# Side-chain changes in a minibinder against a DUF6630 protein

The target was a bacterial DUF6630 domain-containing protein.

Target sequence: MTDYTAWERLCTLIDDDPEIWPSVQQALEGDSRDEDEDIDKGKDQSGDDRDESGVEEDDGADEAWGALIDALDDCGALAYLHAEDTGMELADALAGVPRIVRLGLDTDEVGDVDGDVPTAAATADALLAPAGLALVFLEEDSDAHPLVVVPRESVTEIVDTAAALGFVARQLP

Starting binder sequence: SFERALEAFLRSPEFRELRRRLREVVEAFEREGPSREVLRRFLQFRAWMQLNIERPERELFRATPEYRRYREIRDAFRRR

Backbone model:
């Protein structure tokens, strides 16, 4: 069963752009013409999946998580970093995030951190805290670091809602 | 209507400036690929757009060929 209310809540907790939820909802419904790529081919859907649970996997949850990340990137709210990136790339990615832009926050201190994205993210989170904001990772099945800037009071609910949906959102220390 | 709003946006000074700035990013990307410097320019363009183009007009931008070029560059940085 798809929990549309929890998905909509998650979208709203992260960012106020009104186009995010429709994009996620579309992925949950799975009605796009592109669905034929998922079926294809005789790549078997693994003939040993005789369980209704396997049908639930085709329910679009993974597509919805990806659509959430894509929609956040489309509206500029996502800082998307790779495993080999450093504080320089994180500072540049954060500089265009709407909540950062509205604050007029200088991210140069983040760029001065020697180390990987998780290390530099701790400095970024500290810079955000006086404004009541926090940095949250939206984990993918990859080495990338998708990051969002959210209200600090919302972090616990974002983490819990993502977990209830089967995904990982987490704050760094 | 949407079509009327889009036509007005395409003639606006805001879109003219957006197109000019995006062209500079596209040209840098074509010369250098997904380099750190081009990423910086791309992200500066995003920041400028967030500050200078209102949300309804950003939605109209998504219907333009210019948006498709923007998205190609964004996708290249996500894949690198």
């Amino acid at each position: 069963m798809t929990d549309y209310t929890a998905w909509e809540r998650l979208c709203t907790l992260i960012d106020d752009d009104p186009e995010i939820w429709p994009s996620v909802q579309q992925a949950l419904e799975g009605d796009s013409r592109d669905e034929d790529e998922d079926i294809d081919k005789g790549k078997d859907q693994s003939g040993d999946d005789r369980d209704e649970s396997g049908v639930e996997e085709d329910d679009g949850a993974d597509e919805a998580w990806g659509a959430l990340i894509d929609a956040l990137d489309d509206c500029g709210a996502l800082a998307y970093l790779h495993a080999e990136d450093t504080g320089m790339e994180l500072a540049d990615a954060l500089a265009g995030v709407p909540r950062i832009v509205r604050l007029g926050l200088d991210t140069d201190e983040v760029g001065d951190v020697d180390g990987d994205v998780p290390t530099a993210a701790a400095t970024a989170d500290a810079l955000l805290a006086p404004a009541g904001l926090a940095l949250v990772f939206l984990e993918e099945d990859s080495d990338a670091h998708p990051l969002v800037v959210v209200p600090r009071e919302s972090v616990t609910e974002i983490v819990d809602t993502a977990a209830a949906l089967g995904f990982v959102a987490r704050q760094l220390p | 209507s949407f079509e009327r709003a889009l036509e007005a946006f395409l003639r606006s000074p805001e879109f003219r400036e957006l197109r000019r700035r995006l062209r500079e990013v596209v040209e840098a990307f074509e010369r250098e690929g997904p380099s750190r410097e081009v990423l910086r320019r791309f992200l500066q363009f995003r920041a400028w757009m967030q500050l200078n183009i209102e949300r309804p007009e950003r939605e109209l931008f998504r219907a333009t060929p210019e948006y498709r070029r923007y998205r190609e560059i964004r996708d290249a940085f996500r894949r690198r």

All structures and all shifts in binding described here were predicted by computation, and none was confirmed by measurement.

## Tyrosine in place of Arg55

Arg55, in the binder's fourth helix, formed salt bridges with target Asp16 and Asp17 and lay against Pro18. In a word, the predicted effect of tyrosine here was neutral, and the starting sequence remained the working design. The ring rested on target Pro18 and Glu19, suggesting that the salt bridges were replaceable.

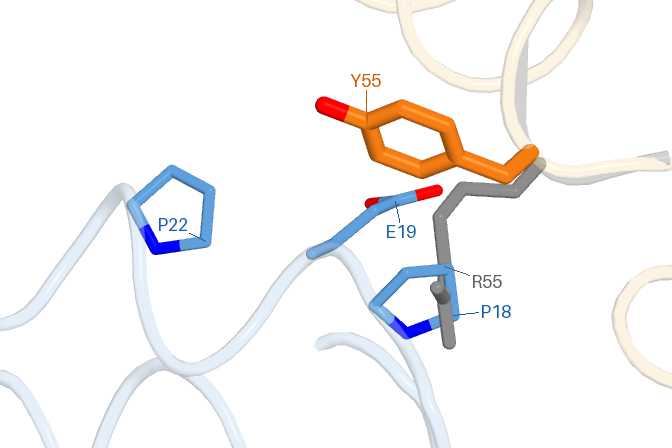
Tyrosine (orange) in place of Arg55 (gray) near target Pro18, Glu19 and Pro22 (blue), with the old binder laid onto the new pose. Each close-up shows one of several predicted models, with close polar atoms joined by dashes; only those that persist from model to model count as bonds in the text.

## Arginine in place of Gln50

Gln50, in the binder's third helix, hydrogen-bonded to the backbone of target Cys75 and touched Pro98. With arginine here, the complex was predicted to be tighter, and this variant became the working design. Arginine kept both contacts and added salt bridges to target Asp15 and Asp16, a plausible source of the gain.

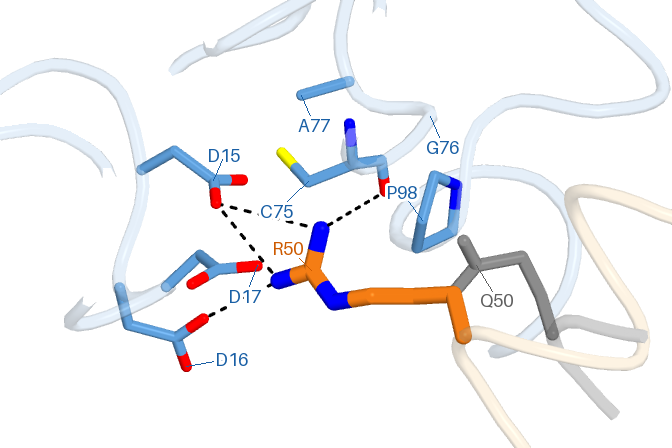
Arginine in place of Gln50, near target Asp15, Asp16, Cys75 and Pro98.

## Glutamine in place of Arg50 and lysine in place of Leu51

Binder Arg50 paired with target Asp15 and Asp16, while its neighbor Leu51 lay against target Val101 and Arg102. When glutamine at 50 and lysine at 51 were examined together, the result was a large predicted gain in binding, and both were carried forward.

The binder shifted on the target. Gln50 bonded to the backbone of target Cys75 and touched Gly96, Lys51 met target Val101, and binder Arg36 and Leu39 gained contacts with target Glu89. Since glutamine restored the starting residue, Lys51 alone accounted for the advance over the start. It formed no salt bridge, so it may have acted through the altered pose or a general attraction to this acidic target.

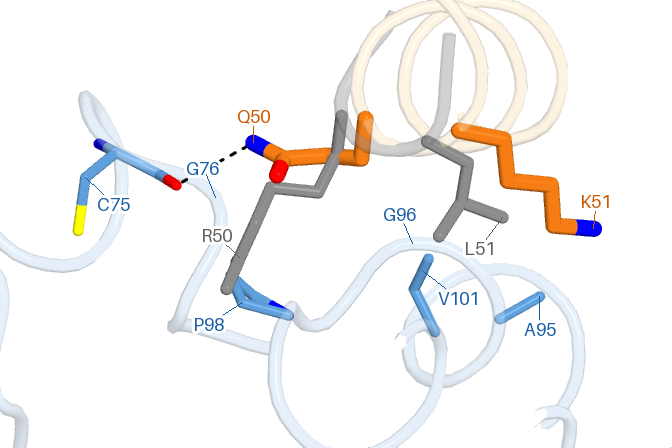
Glutamine and lysine in place of Arg50 and Leu51 near target Cys75, Gly96 and Val101, with the old binder laid onto the new pose.

## Lysine in place of Arg80

The binder's terminal Arg80 touched target His82 and paired with Glu84 and Asp85. Lysine yielded a binder expected to grip about as firmly as the working design, and was not adopted. It retained the contacts with target His82 and Glu84, so the bridge to Asp85 appeared dispensable.

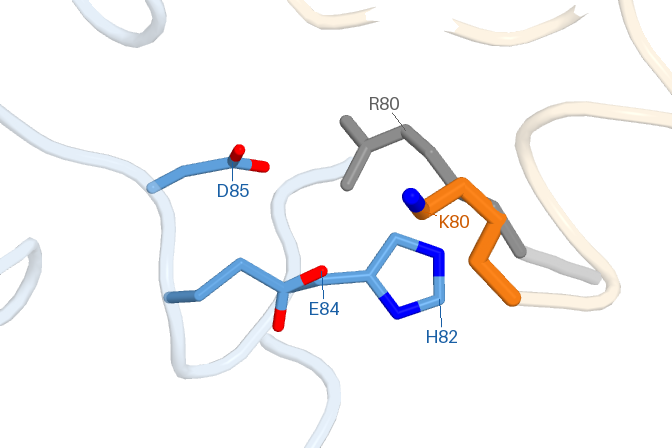
Lysine in place of Arg80, near target His82, Glu84 and Asp85.

## Methionine in place of Arg36

Arg36, in the binder's third helix, hydrogen-bonded to target Thr86 and formed a salt bridge with Glu89. For predicted binding, methionine was inconsequential, and arginine stayed. Methionine lay along target Asp85 and Glu89, and binder Leu43 also reached that glutamate, so added packing may have offset the lost polar bonds.

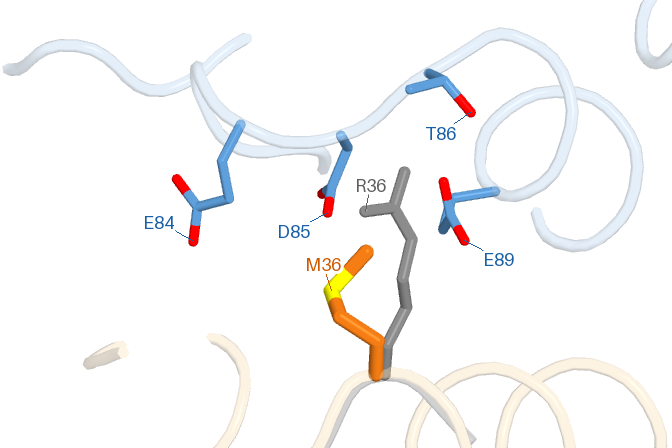
Methionine in place of Arg36, near target Asp85, Thr86 and Glu89.

## Asparagine in place of Leu39 and lysine in place of Arg78

Binder Leu39 touched target Glu89. Arg78, in the binder's fifth helix, paired with target Asp70 and Asp73, leaned on Tyr80 and made a backbone hydrogen bond to His82. The computed verdict on asparagine and lysine together was, in a word, worse, and neither was kept.

Asn39 only grazed the target, while Lys78 kept the salt bridges but not the bond to target His82. Binder Arg46, Gln50 and Arg62 also lost hydrogen bonds to the target backbone. The fit seemed to have loosened, though either change could have been responsible.

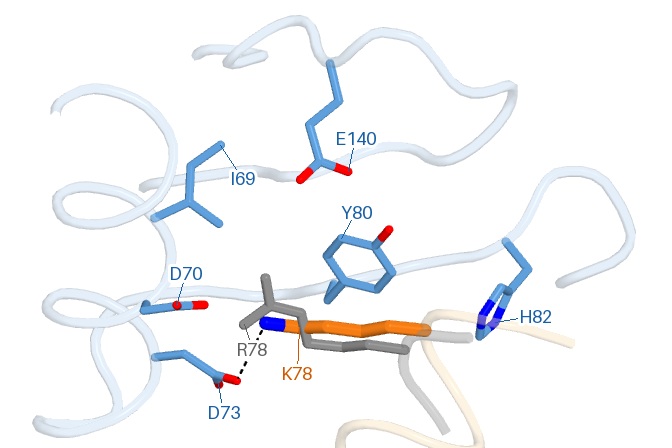
Lysine in place of Arg78, near target Asp70, Asp73, Tyr80 and His82.

## Glutamine in place of Arg40 and leucine in place of Gln50

In the binder's third helix, Arg40 touched target Met88 and paired with Asp92, while Gln50 bonded to the backbone of target Cys75. The complex carrying both changes was predicted to be far weaker, and the variant was discarded. It could not be placed reliably on the target. Glutamine lacks the charge for a salt bridge and a leucine side chain cannot hydrogen-bond, so either loss, or both, may have mattered.

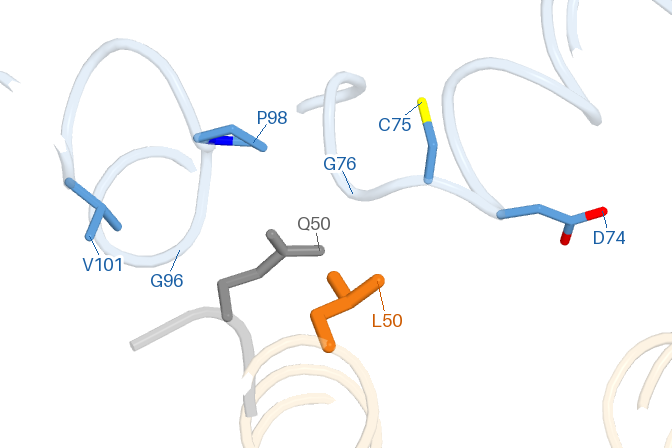
Leucine in place of Gln50, with target Cys75, Gly96 and Pro98.

## Tyrosine in place of Arg74

Arg74, in the binder's fifth helix, formed salt bridges with target Asp73 and Asp74. Examination of the tyrosine variant showed a large loss in predicted binding, so arginine was retained. Tyrosine still touched target Asp73 and hydrogen-bonded to it, but a neutral hydroxyl was probably a poor substitute for a positive charge beside adjacent carboxylates.

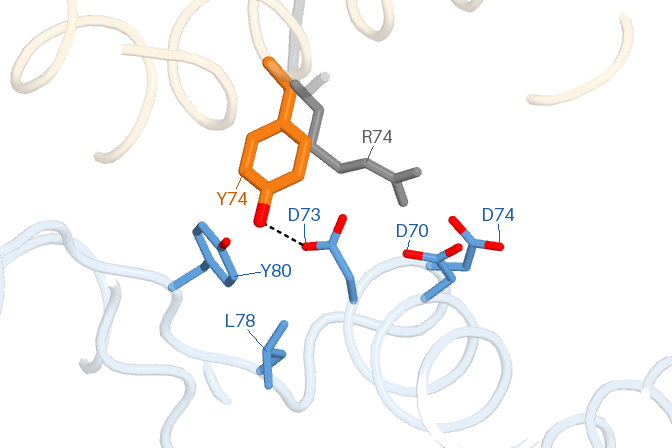
Tyrosine in place of Arg74, near target Asp70, Asp73 and Asp74.

## Aspartate in place of Gln44

Gln44, in the binder's third helix, only brushed target Asp92. Aspartate yielded a binder predicted to grip far less firmly, and was rejected. No dependable model of the complex emerged. Repulsion from target Asp92 was a likely cause, since even a lightly engaged position can bring like charges together.

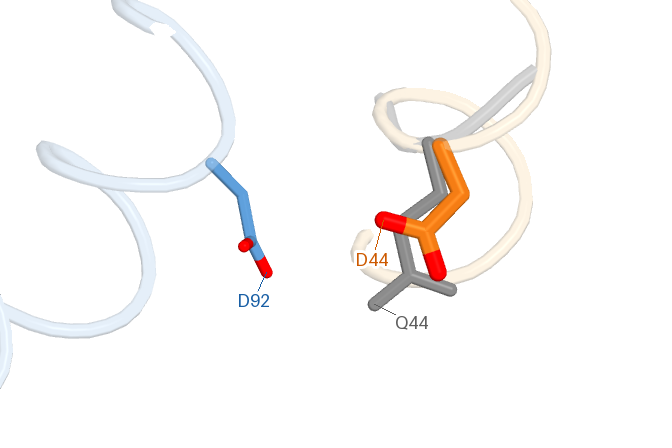
Aspartate in place of Gln44 near target Asp92, with the variant laid onto the earlier design's pose.

## Lysine in place of Arg62

Arg62, in the binder's fourth helix, lay against target Asp74 and hydrogen-bonded to its backbone. For predicted binding, lysine was beneficial, and it entered the working design. It still touched target Asp74 but lacked the hydrogen bond, so the contacts did not explain the gain.

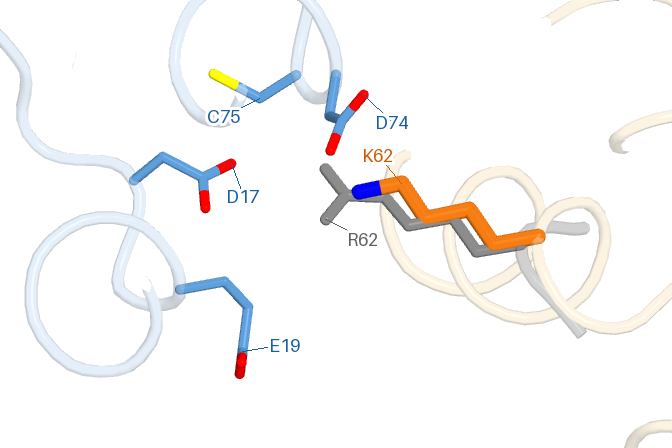
Lysine in place of Arg62, near target Glu19, Asp74 and Cys75.

## Tyrosine in place of Phe77 and histidine in place of Arg78

Binder Phe77 and Arg78 both made backbone hydrogen bonds to target His82, and Arg78 also paired with target Asp70 and Asp73. Put briefly, the prediction for tyrosine and histidine together was far worse, and both were dropped.

Tyr77 preserved its backbone bond, whereas His78 merely rested against target Asp73 and Tyr80. Loss of the salt bridges with the shorter, largely neutral histidine was a plausible cause, although neither change was tested alone.

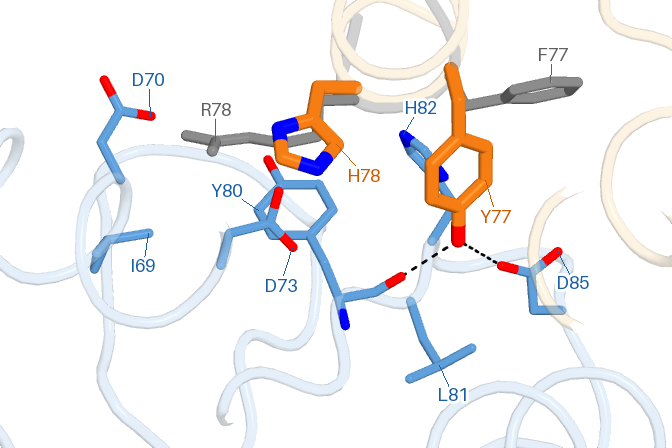
Tyrosine and histidine in place of Phe77 and Arg78, near target Asp70, Asp73, Tyr80 and His82.

## Aspartate in place of Arg55

Binder Arg55 now paired with target Asp17 and touched Pro18. With aspartate, the modelled complex was about as tight as before, and the working design stood. Aspartate made no lasting contact, suggesting that this position contributed little and let a negative charge stay clear of the target's acids.

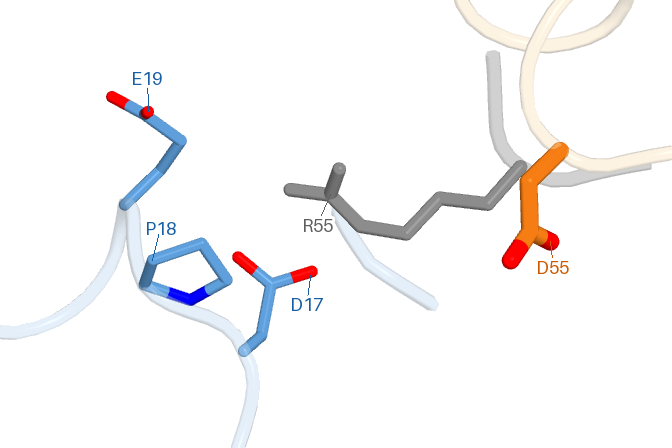
Aspartate in place of Arg55, with target Asp17, Pro18 and Glu19.

## Glutamate in place of Lys62

Binder Lys62 rested against target Asp74. When binding was computed for the glutamate variant, the result was parity with the working design, and lysine stayed. Glutamate found no stable partner. The earlier gain here therefore may have owed more to removing arginine than to any attraction supplied by lysine.

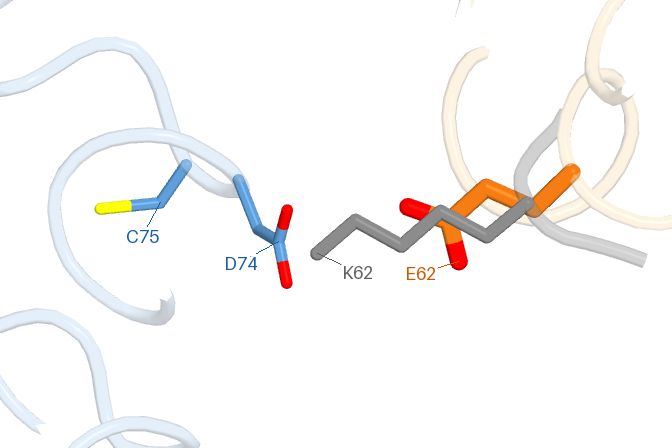
Glutamate in place of Lys62, with target Asp74 and Cys75.

## Lysine in place of Arg55

Binder Arg55 still engaged target Asp17 and Pro18. Lysine gave a binder expected to hold the target just as firmly, and was not carried forward. It kept only the salt bridge to target Asp17. With aromatic, acidic and basic residues all faring alike, that bridge apparently counted for little.

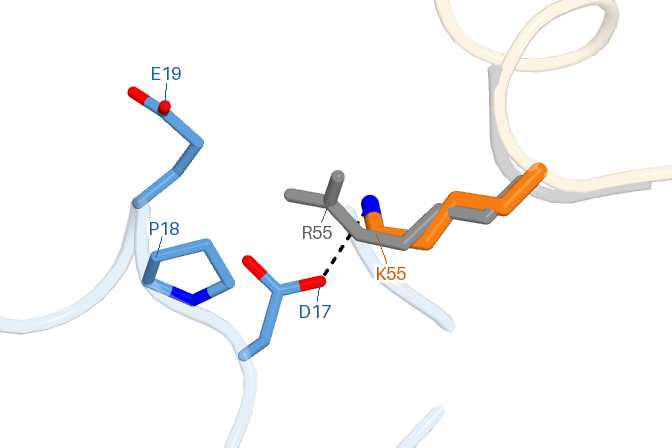
Lysine in place of Arg55, near target Asp17, Pro18 and Glu19.

## Asparagine in place of Arg36 and threonine in place of Phe77

Binder Arg36 paired with target Glu89 and bonded to the backbone of Glu84, while binder Phe77 made its backbone bond to target His82. For predicted binding, asparagine and threonine together were harmful, and both were set aside.

Asn36 had no persistent contact, and Thr77 scarcely reached target His82. The smaller residues probably left this patch poorly covered. Methionine had been tolerated at 36, so lost charge alone seemed an unlikely explanation, but the two changes could not be separated.

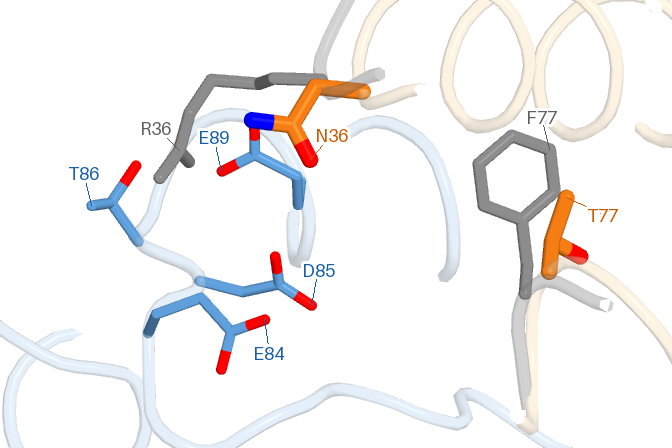
Asparagine and threonine in place of Arg36 and Phe77, with target Glu84, Asp85 and Glu89.

## Methionine in place of Arg74

Binder Arg74 still bridged target Asp73 and Asp74. In short, methionine was predicted to be far worse, and arginine remained. Methionine stayed against target Asp73 without either salt bridge. As with tyrosine, the likely lesson was that packing could not replace charge here.

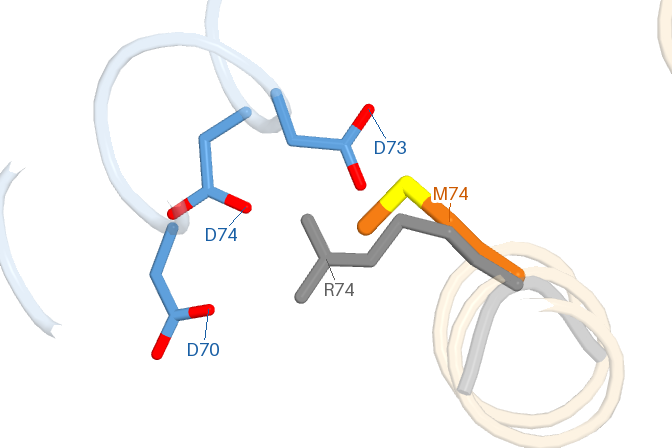
Methionine in place of Arg74, near target Asp70, Asp73 and Asp74.

## What the target wanted from a binder

The best design carried lysine in place of both Leu51 and Arg62, and was predicted to bind far better than the start.

Final binder sequence: SFERALEAFLRSPEFRELRRRLREVVEAFEREGPSREVLRRFLQFRAWMQKNIERPERELFKATPEYRRYREIRDAFRRR

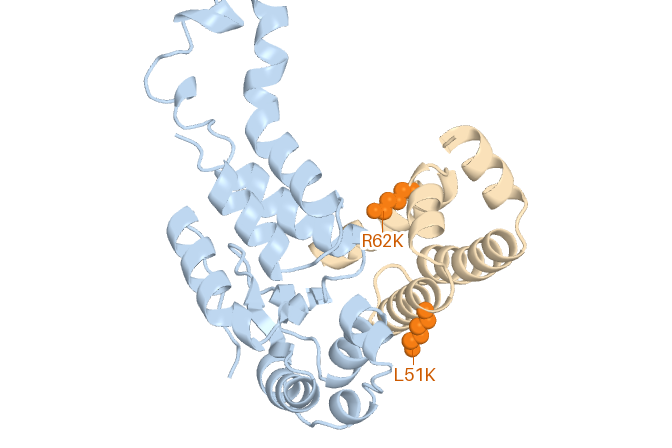
The final complex, with the target pale blue, the binder pale orange and the side chains that differ from the start as orange spheres.

The predictions favored long, positive side chains facing target Asp70, Asp73 and Asp74. Binder Arg74 was the clearest case, while support for Arg78 came only from paired changes. Binder Arg46 also paired with this patch but was never varied.

Along the binder's third helix, they favored lysine over leucine at 51 and, less certainly, a hydrogen-bond donor at 50 for the backbone of target Cys75. Binder Leu39, Arg40 and Leu43 covered the target helix from Met88 to Ala93, though none was tested alone. Position 36 accepted a long side chain, charged or not. Elsewhere in the binder, 62 did better with lysine than arginine and tolerated glutamate, 80 accepted lysine, and 55 was permissive.

The predictions argued against neutral residues at binder position 74, an acid at 44 beside target Asp92, and shortening 36 and 77 together. They favored positive charge at particular sites on this acidic surface, and were indifferent to it at others.